A Minibinder for a Mycobacterial PknH-like Domain

We began with a 69-residue minibinder that laid two helices against a PknH-like extracellular domain-containing protein from Mycobacteriaceae. Every structure and every change in binding here came from computation, and none was measured.

The target sequence, possibly one domain of the protein: MPSADAKGLLLGLPELGEVLGDTDLKEIQSYAEPQLMAGKIDPYNCRYRAIASSSGVSLGSPAIAGNVSRGVGGQSATQAVAVFDKPEQVAEALKTIKHQWGLCPDGDIFFIEAGSENLRWVPYPISDEGGRLGTTIKRDGLPRNCHHVAVGKANAVVETTVCGDGDGAPRANTIADRILAKIPG

The starting binder: MRELKLTDAQIRFLAAEFDMWYESEAPDEDPYDRELHKEFIVDLEGLDSASVTPEVVERVIKAYKELKQ

On the binder's first helix, Gln10 hydrogen-bonded to the backbone of target Gly56, and Phe13 nestled against target Pro34, Gln35, Leu36, Ser55 and Val57. Binder Ala16 and Glu17 touched target Leu36, with Glu17 also reaching Tyr44, Arg47 and Tyr48, while binder Met20, Trp21 and Glu25 gathered around that same Tyr44. On the second helix, Leu44 met target Tyr48 and Glu45 met target Val57, and the binder's backbone at Asp43 and the nearby loop residue Gly46 hydrogen-bonded to target His99.

The first step introduced Asp43Val, and what we got was a predicted decline in binding. The aspartate's backbone had bonded to target His99, but with valine the binder could not be placed reliably. Valine has the same backbone atoms, so that contact alone did not explain the loss.

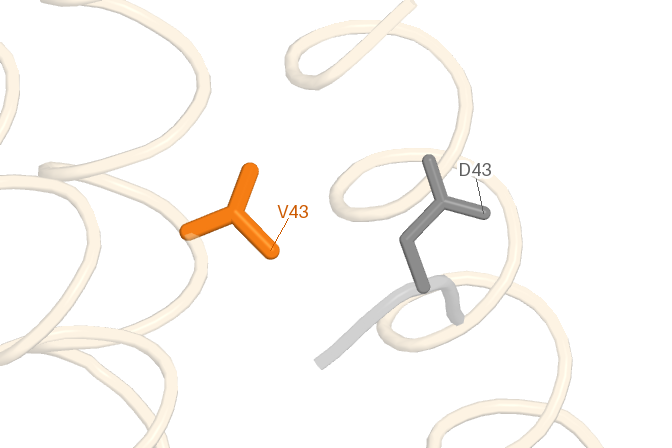
Asp43Val overlaid on the earlier pose, with the old side chain gray and the new one orange; target residues, blue in other close-ups, are too distant to appear. In every panel, a dashed line is a polar contact in that particular model; a bond that most other predictions lack is treated as absent in the text.

Met20Tyr + Glu45Gln: predicted binding held about steady versus the running best, still the starting design. Binder Tyr20 kept methionine's contact with target Tyr44, added Lys40 and Arg47, and hydrogen-bonded to the Ile41 backbone. Binder Gln45 left target Val57 to hydrogen-bond with Tyr44, Tyr48 and, through its backbone, Gln100. The added contacts brought no clear benefit, and the pair was dropped.

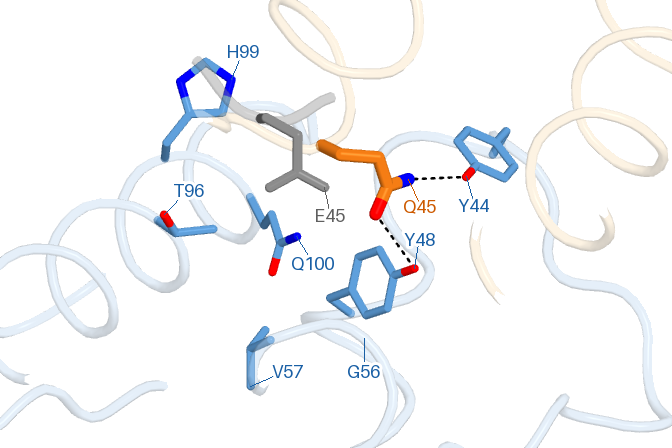
Glu45Gln, with target residues including Tyr44, Tyr48, Val57 and Gln100.

There was reason to expect that Ser24Gln made binding neither stronger nor weaker. On the first helix, serine had only grazed target Tyr44, and the longer glutamine rested against it. The binder shifted, however, and its Glu17 lost the hydrogen bond to target Tyr48 while its Glu45 gained one. Gains and losses may have cancelled, and serine stayed.

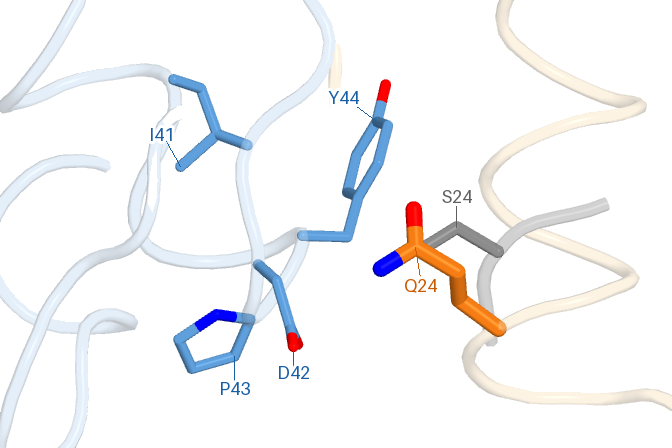
Ser24Gln beside target Ile41, Asp42, Pro43 and Tyr44.

Asp43Ile on the target: a probable impairment, by the prediction. The backbone bond to target His99 gave way to an uncertain placement. Isoleucine, like valine, is hydrophobic and branches close to the backbone, which might suit this end of the second helix poorly.

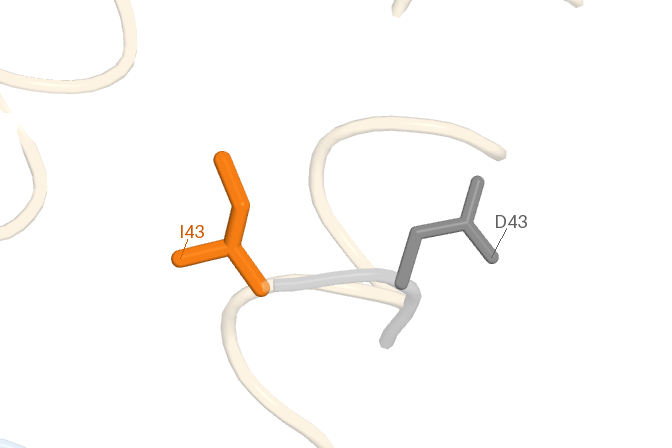
Asp43Ile overlaid on the earlier pose, with no target residue near enough to draw.

The next step introduced Gln10Asn, and the result was no real shift in computed binding. The shorter amide gave up the hydrogen bond to target Gly56 and leaned on target Leu59, whose backbone also paired with that of binder Lys5. These new contacts may have made up for the old one. We kept glutamine.

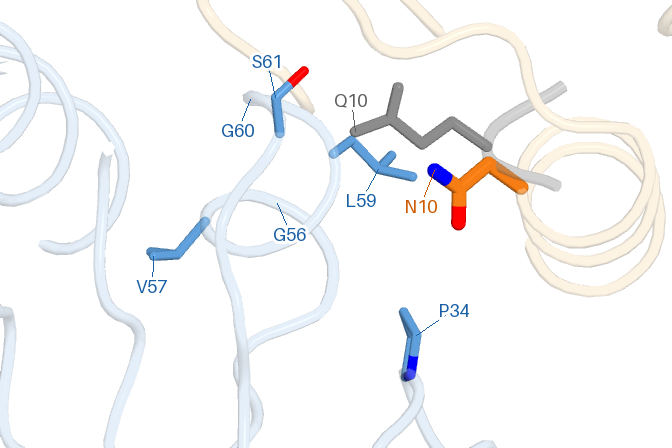
Gln10Asn near target Pro34, Gly56, Val57, Leu59, Gly60 and Ser61.

Glu17Ile: modelled binding deteriorated versus the running best. Glutamate had formed a salt bridge with target Arg47 and hydrogen bonds with Tyr44 and Tyr48. An isoleucine side chain can make neither kind of interaction, which may be why no convincing complex emerged.

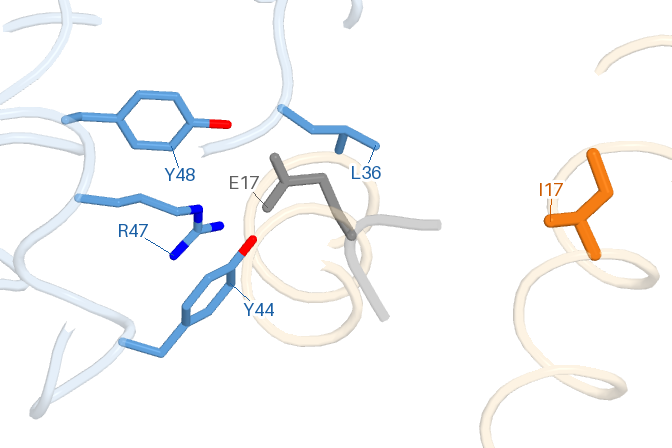
Glu17Ile on the earlier pose, among target Leu36, Tyr44, Arg47 and Tyr48.

We had reason to expect that Glu17Leu made binding weaker. Glutamate's polar links were again removed, and the binder had no dependable placement. Leucine is comfortable in helices, so the missing carboxylate looked a likelier cause than a disturbed helix.

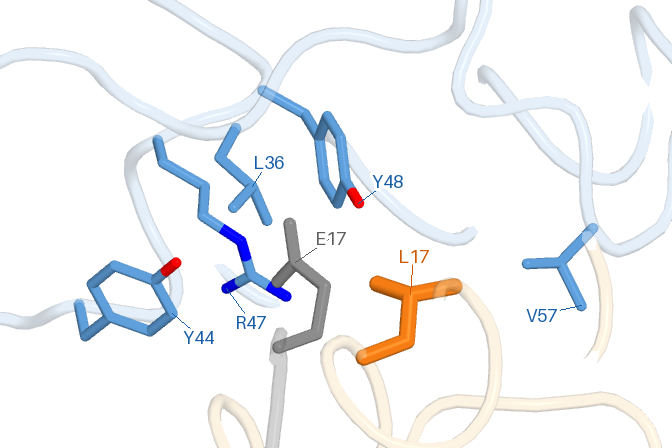
Glu17Leu on the earlier pose, with target Leu36, Tyr44, Arg47, Tyr48 and Val57.

Gln10Leu on the target: a probable impairment in predicted binding. Glutamine's amide had hydrogen-bonded to the backbone of target Gly56, whereas leucine left the binder's position in doubt. Asparagine had lost that same bond harmlessly, so the trouble may have been a nonpolar side chain beside the target's polar backbone.

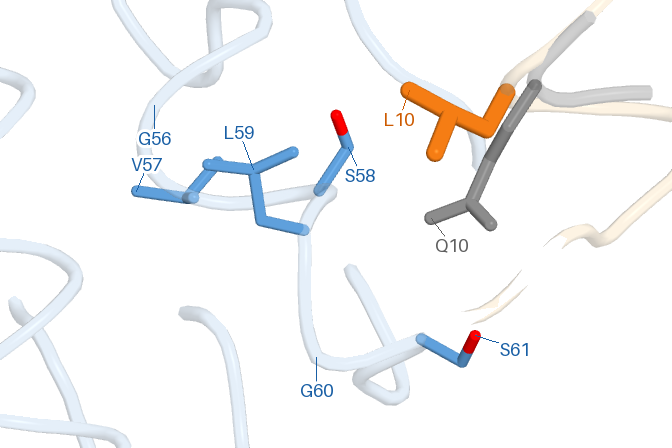
Gln10Leu beside the target stretch from Gly56 to Ser61.

With Glu17Lys + Asp43Tyr introduced together, we got a decline in computed binding. Lysine put a positive charge where glutamate had paired with target Arg47, and tyrosine added a bulky ring where the binder's backbone had met target His99. No trustworthy arrangement was found. Charge repulsion was plausible, but the step could not separate the two mutations.

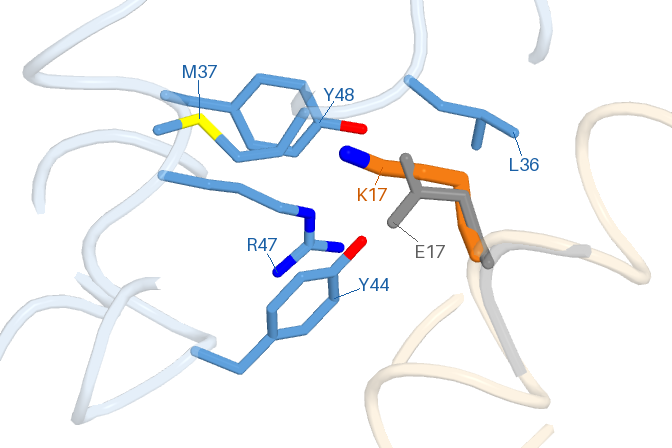
Glu17Lys on the earlier pose, with target Leu36, Met37, Tyr44, Arg47 and Tyr48.

Glu17Ala: predicted binding fell below the running best. Alanine could not replace the bonds to target Tyr44, Arg47 and Tyr48, and the complex became uncertain. Such a small, helix-friendly residue is unlikely to clash, which strengthened the case that glutamate itself supplied something useful.

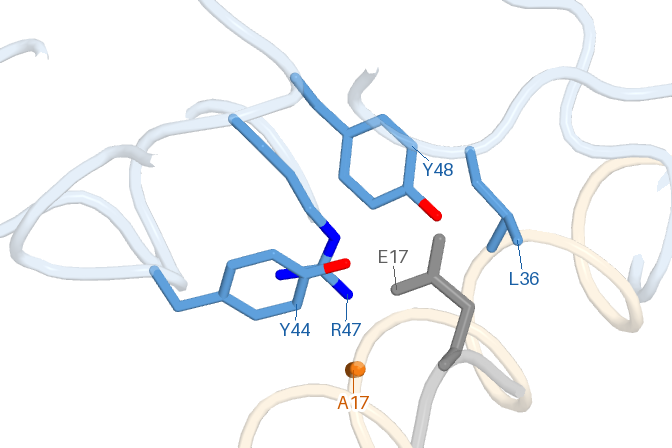
Glu17Ala on the earlier pose, facing target Leu36, Tyr44, Arg47 and Tyr48.

There was reason to expect that Gln10His + Glu17Ile weakened binding. The pair removed both the amide that had reached target Gly56 and the carboxylate that had reached target Arg47, and the binder found no clear seat. Glu17Ile had already fared poorly alone, so we learned little about histidine.

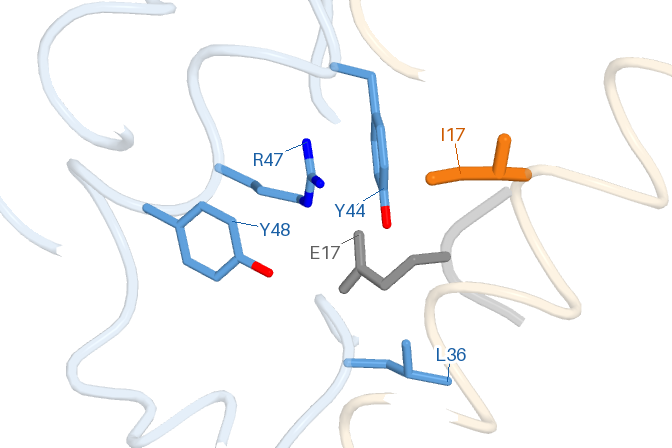
Glu17Ile from the paired mutation, on the earlier pose beside target Leu36, Tyr44, Arg47 and Tyr48.

Gln10Phe on the target: a probable impairment, as modelled. An aromatic ring replaced the hydrogen-bonding partner of target Gly56, and how the binder sat was left unresolved. Together with leucine, this suggested that bulky hydrophobic groups suited the position poorly. The starting design remained the running best.

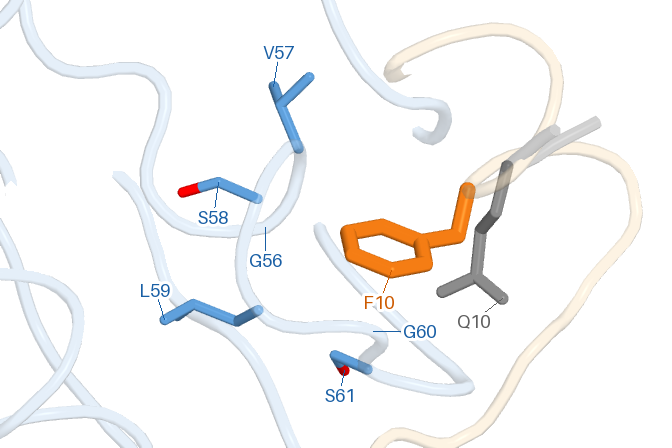
Gln10Phe alongside target residues Gly56 through Ser61.

The next step introduced Gln10Asp, and what we got was a predicted improvement in binding. In place of the bond to target Gly56, aspartate rested on target Leu59 and hydrogen-bonded to the Gly60 backbone. A carboxylate is a good acceptor for backbone NH groups, which may be why it outdid the similarly sized asparagine.

The binder also shifted. Its Phe40 reached target Tyr44, and its Glu45 formed a salt bridge with target Arg47 and a hydrogen bond with Tyr48. Meanwhile, binder Glu17 lost its bond to target Tyr48, binder Met20 left target Tyr44, and binder Asp43 lost its bond to target His99. Asp10 was carried forward in the new running best.

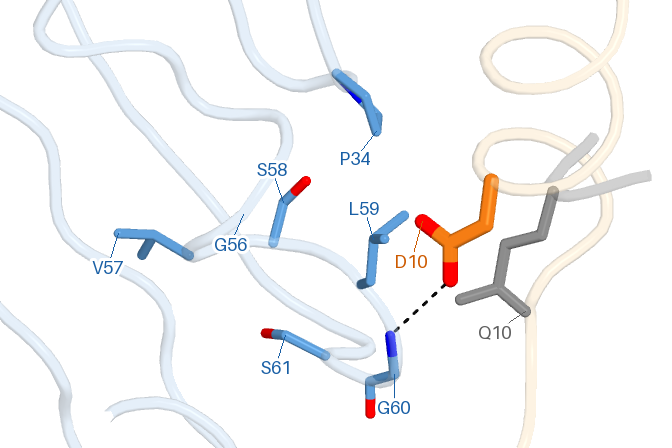
Gln10Asp, with target Pro34 and the stretch from Gly56 to Ser61.

Leu4Phe: computed binding deteriorated versus that running best. In the loop before the binder's first helix, leucine had just brushed target Leu59 and Gly60, and phenylalanine made no consistent contact at all. Such faint contacts did not explain the decline. Leucine stayed.

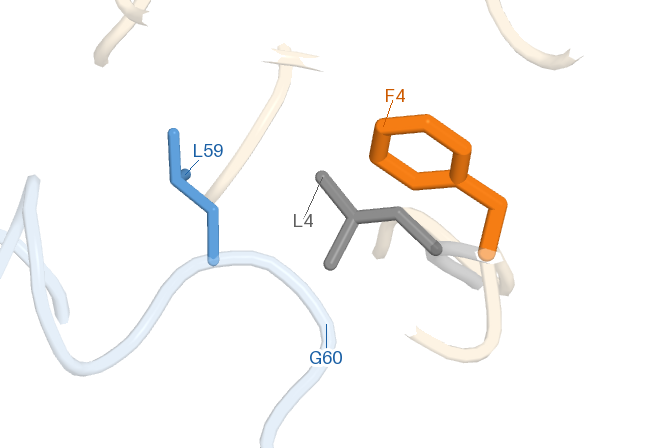
Leu4Phe near target Leu59 and Gly60.

We had reason to expect that Phe13Trp + Glu45Met made binding stronger. Phenylalanine had lain against target Pro34, Gln35, Leu36, Ser55 and Leu59. Tryptophan sat against Pro34, Ser55 and Gly56 and hydrogen-bonded to the Gln35 backbone, something its ring NH allows and phenylalanine's ring cannot do. Methionine traded glutamate's polar links with target Arg47, Tyr48 and Gln100 for packing against Gly56, Leu59 and Thr96, a plausible home for a flexible nonpolar chain.

The binder moved again. Its Leu6 met target Leu59 as its Leu47 withdrew, its Phe40 left target Tyr44, and its Glu17 regained the bond to target Tyr48 while losing touch with Leu36. Both mutations were carried forward, though neither could be credited alone.

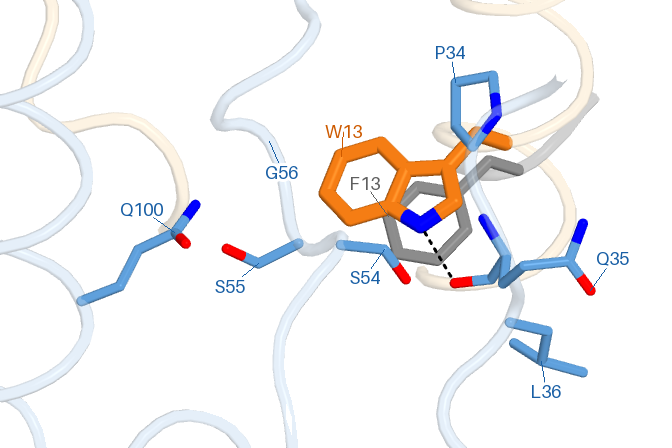
Phe13Trp among target residues including Pro34, Gln35, Leu36, Ser55 and Gly56.

Ala16Gly on the target: a probable improvement, and by the prediction a large one. Alanine's methyl group had pressed on target Leu36, which glycine scarcely reached. Yet binder Glu17 now recovered its contact with Leu36 and hydrogen-bonded to the backbone of target Met37, and binder Trp13 gained target Leu59, although binder Met20 lost target Arg47. Glycine usually destabilizes a helix, but here removing the methyl may have let the neighbouring side chains settle more closely. The mutation was kept.

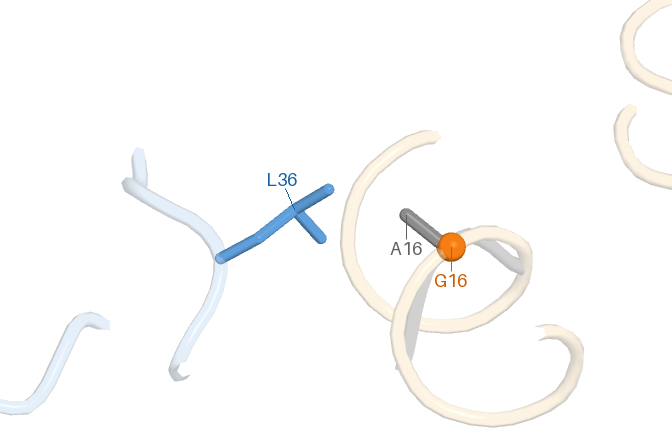
Ala16Gly opposite target Leu36.

The best design overall therefore carried Gln10Asp + Phe13Trp + Ala16Gly + Glu45Met. It was predicted to bind far better than the start, with a confidently modelled interface.

Its sequence: MRELKLTDADIRWLAGEFDMWYESEAPDEDPYDRELHKEFIVDLMGLDSASVTPEVVERVIKAYKELKQ

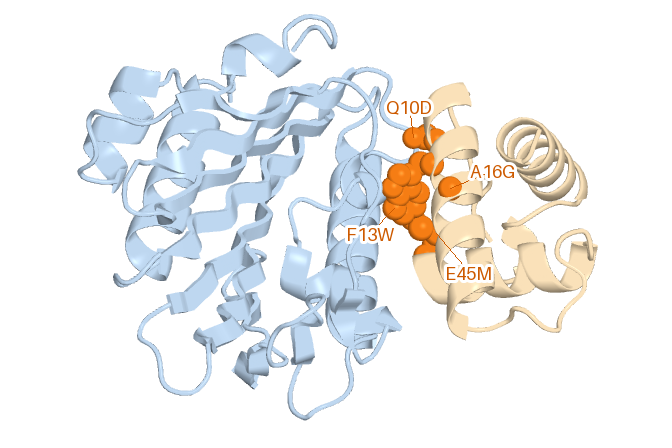
The whole final complex, with the target pale blue, the binder pale orange and the side chains that differ from the start shown as orange spheres.

What the predictions favored against this target was a first helix carrying the interface through positions 10, 13 and 17. Position 10 did best with a short acidic side chain beside target Leu59 and the Gly60 backbone. Position 13 held a large aromatic against the target loop from Pro34 to Leu36, and position 17 preferred glutamate to every replacement tried, finally bonding to target Tyr48 and the Met37 backbone. Between them, glycine at 16 was favored over alanine, at least with the other kept mutations in place.

Around that core, binder Trp21, Ser24 and Glu25 covered target Tyr44, and the binder's backbone at 43, 44 and 46 bonded to target His99 and Gln100. Methionine at 45, against target Leu59 and Thr96, was favored as a pair with tryptophan at 13. The predictions argued against bulky hydrophobic residues at 10, branched hydrophobic ones at 43, phenylalanine at 4, and giving up the carboxylate at 17.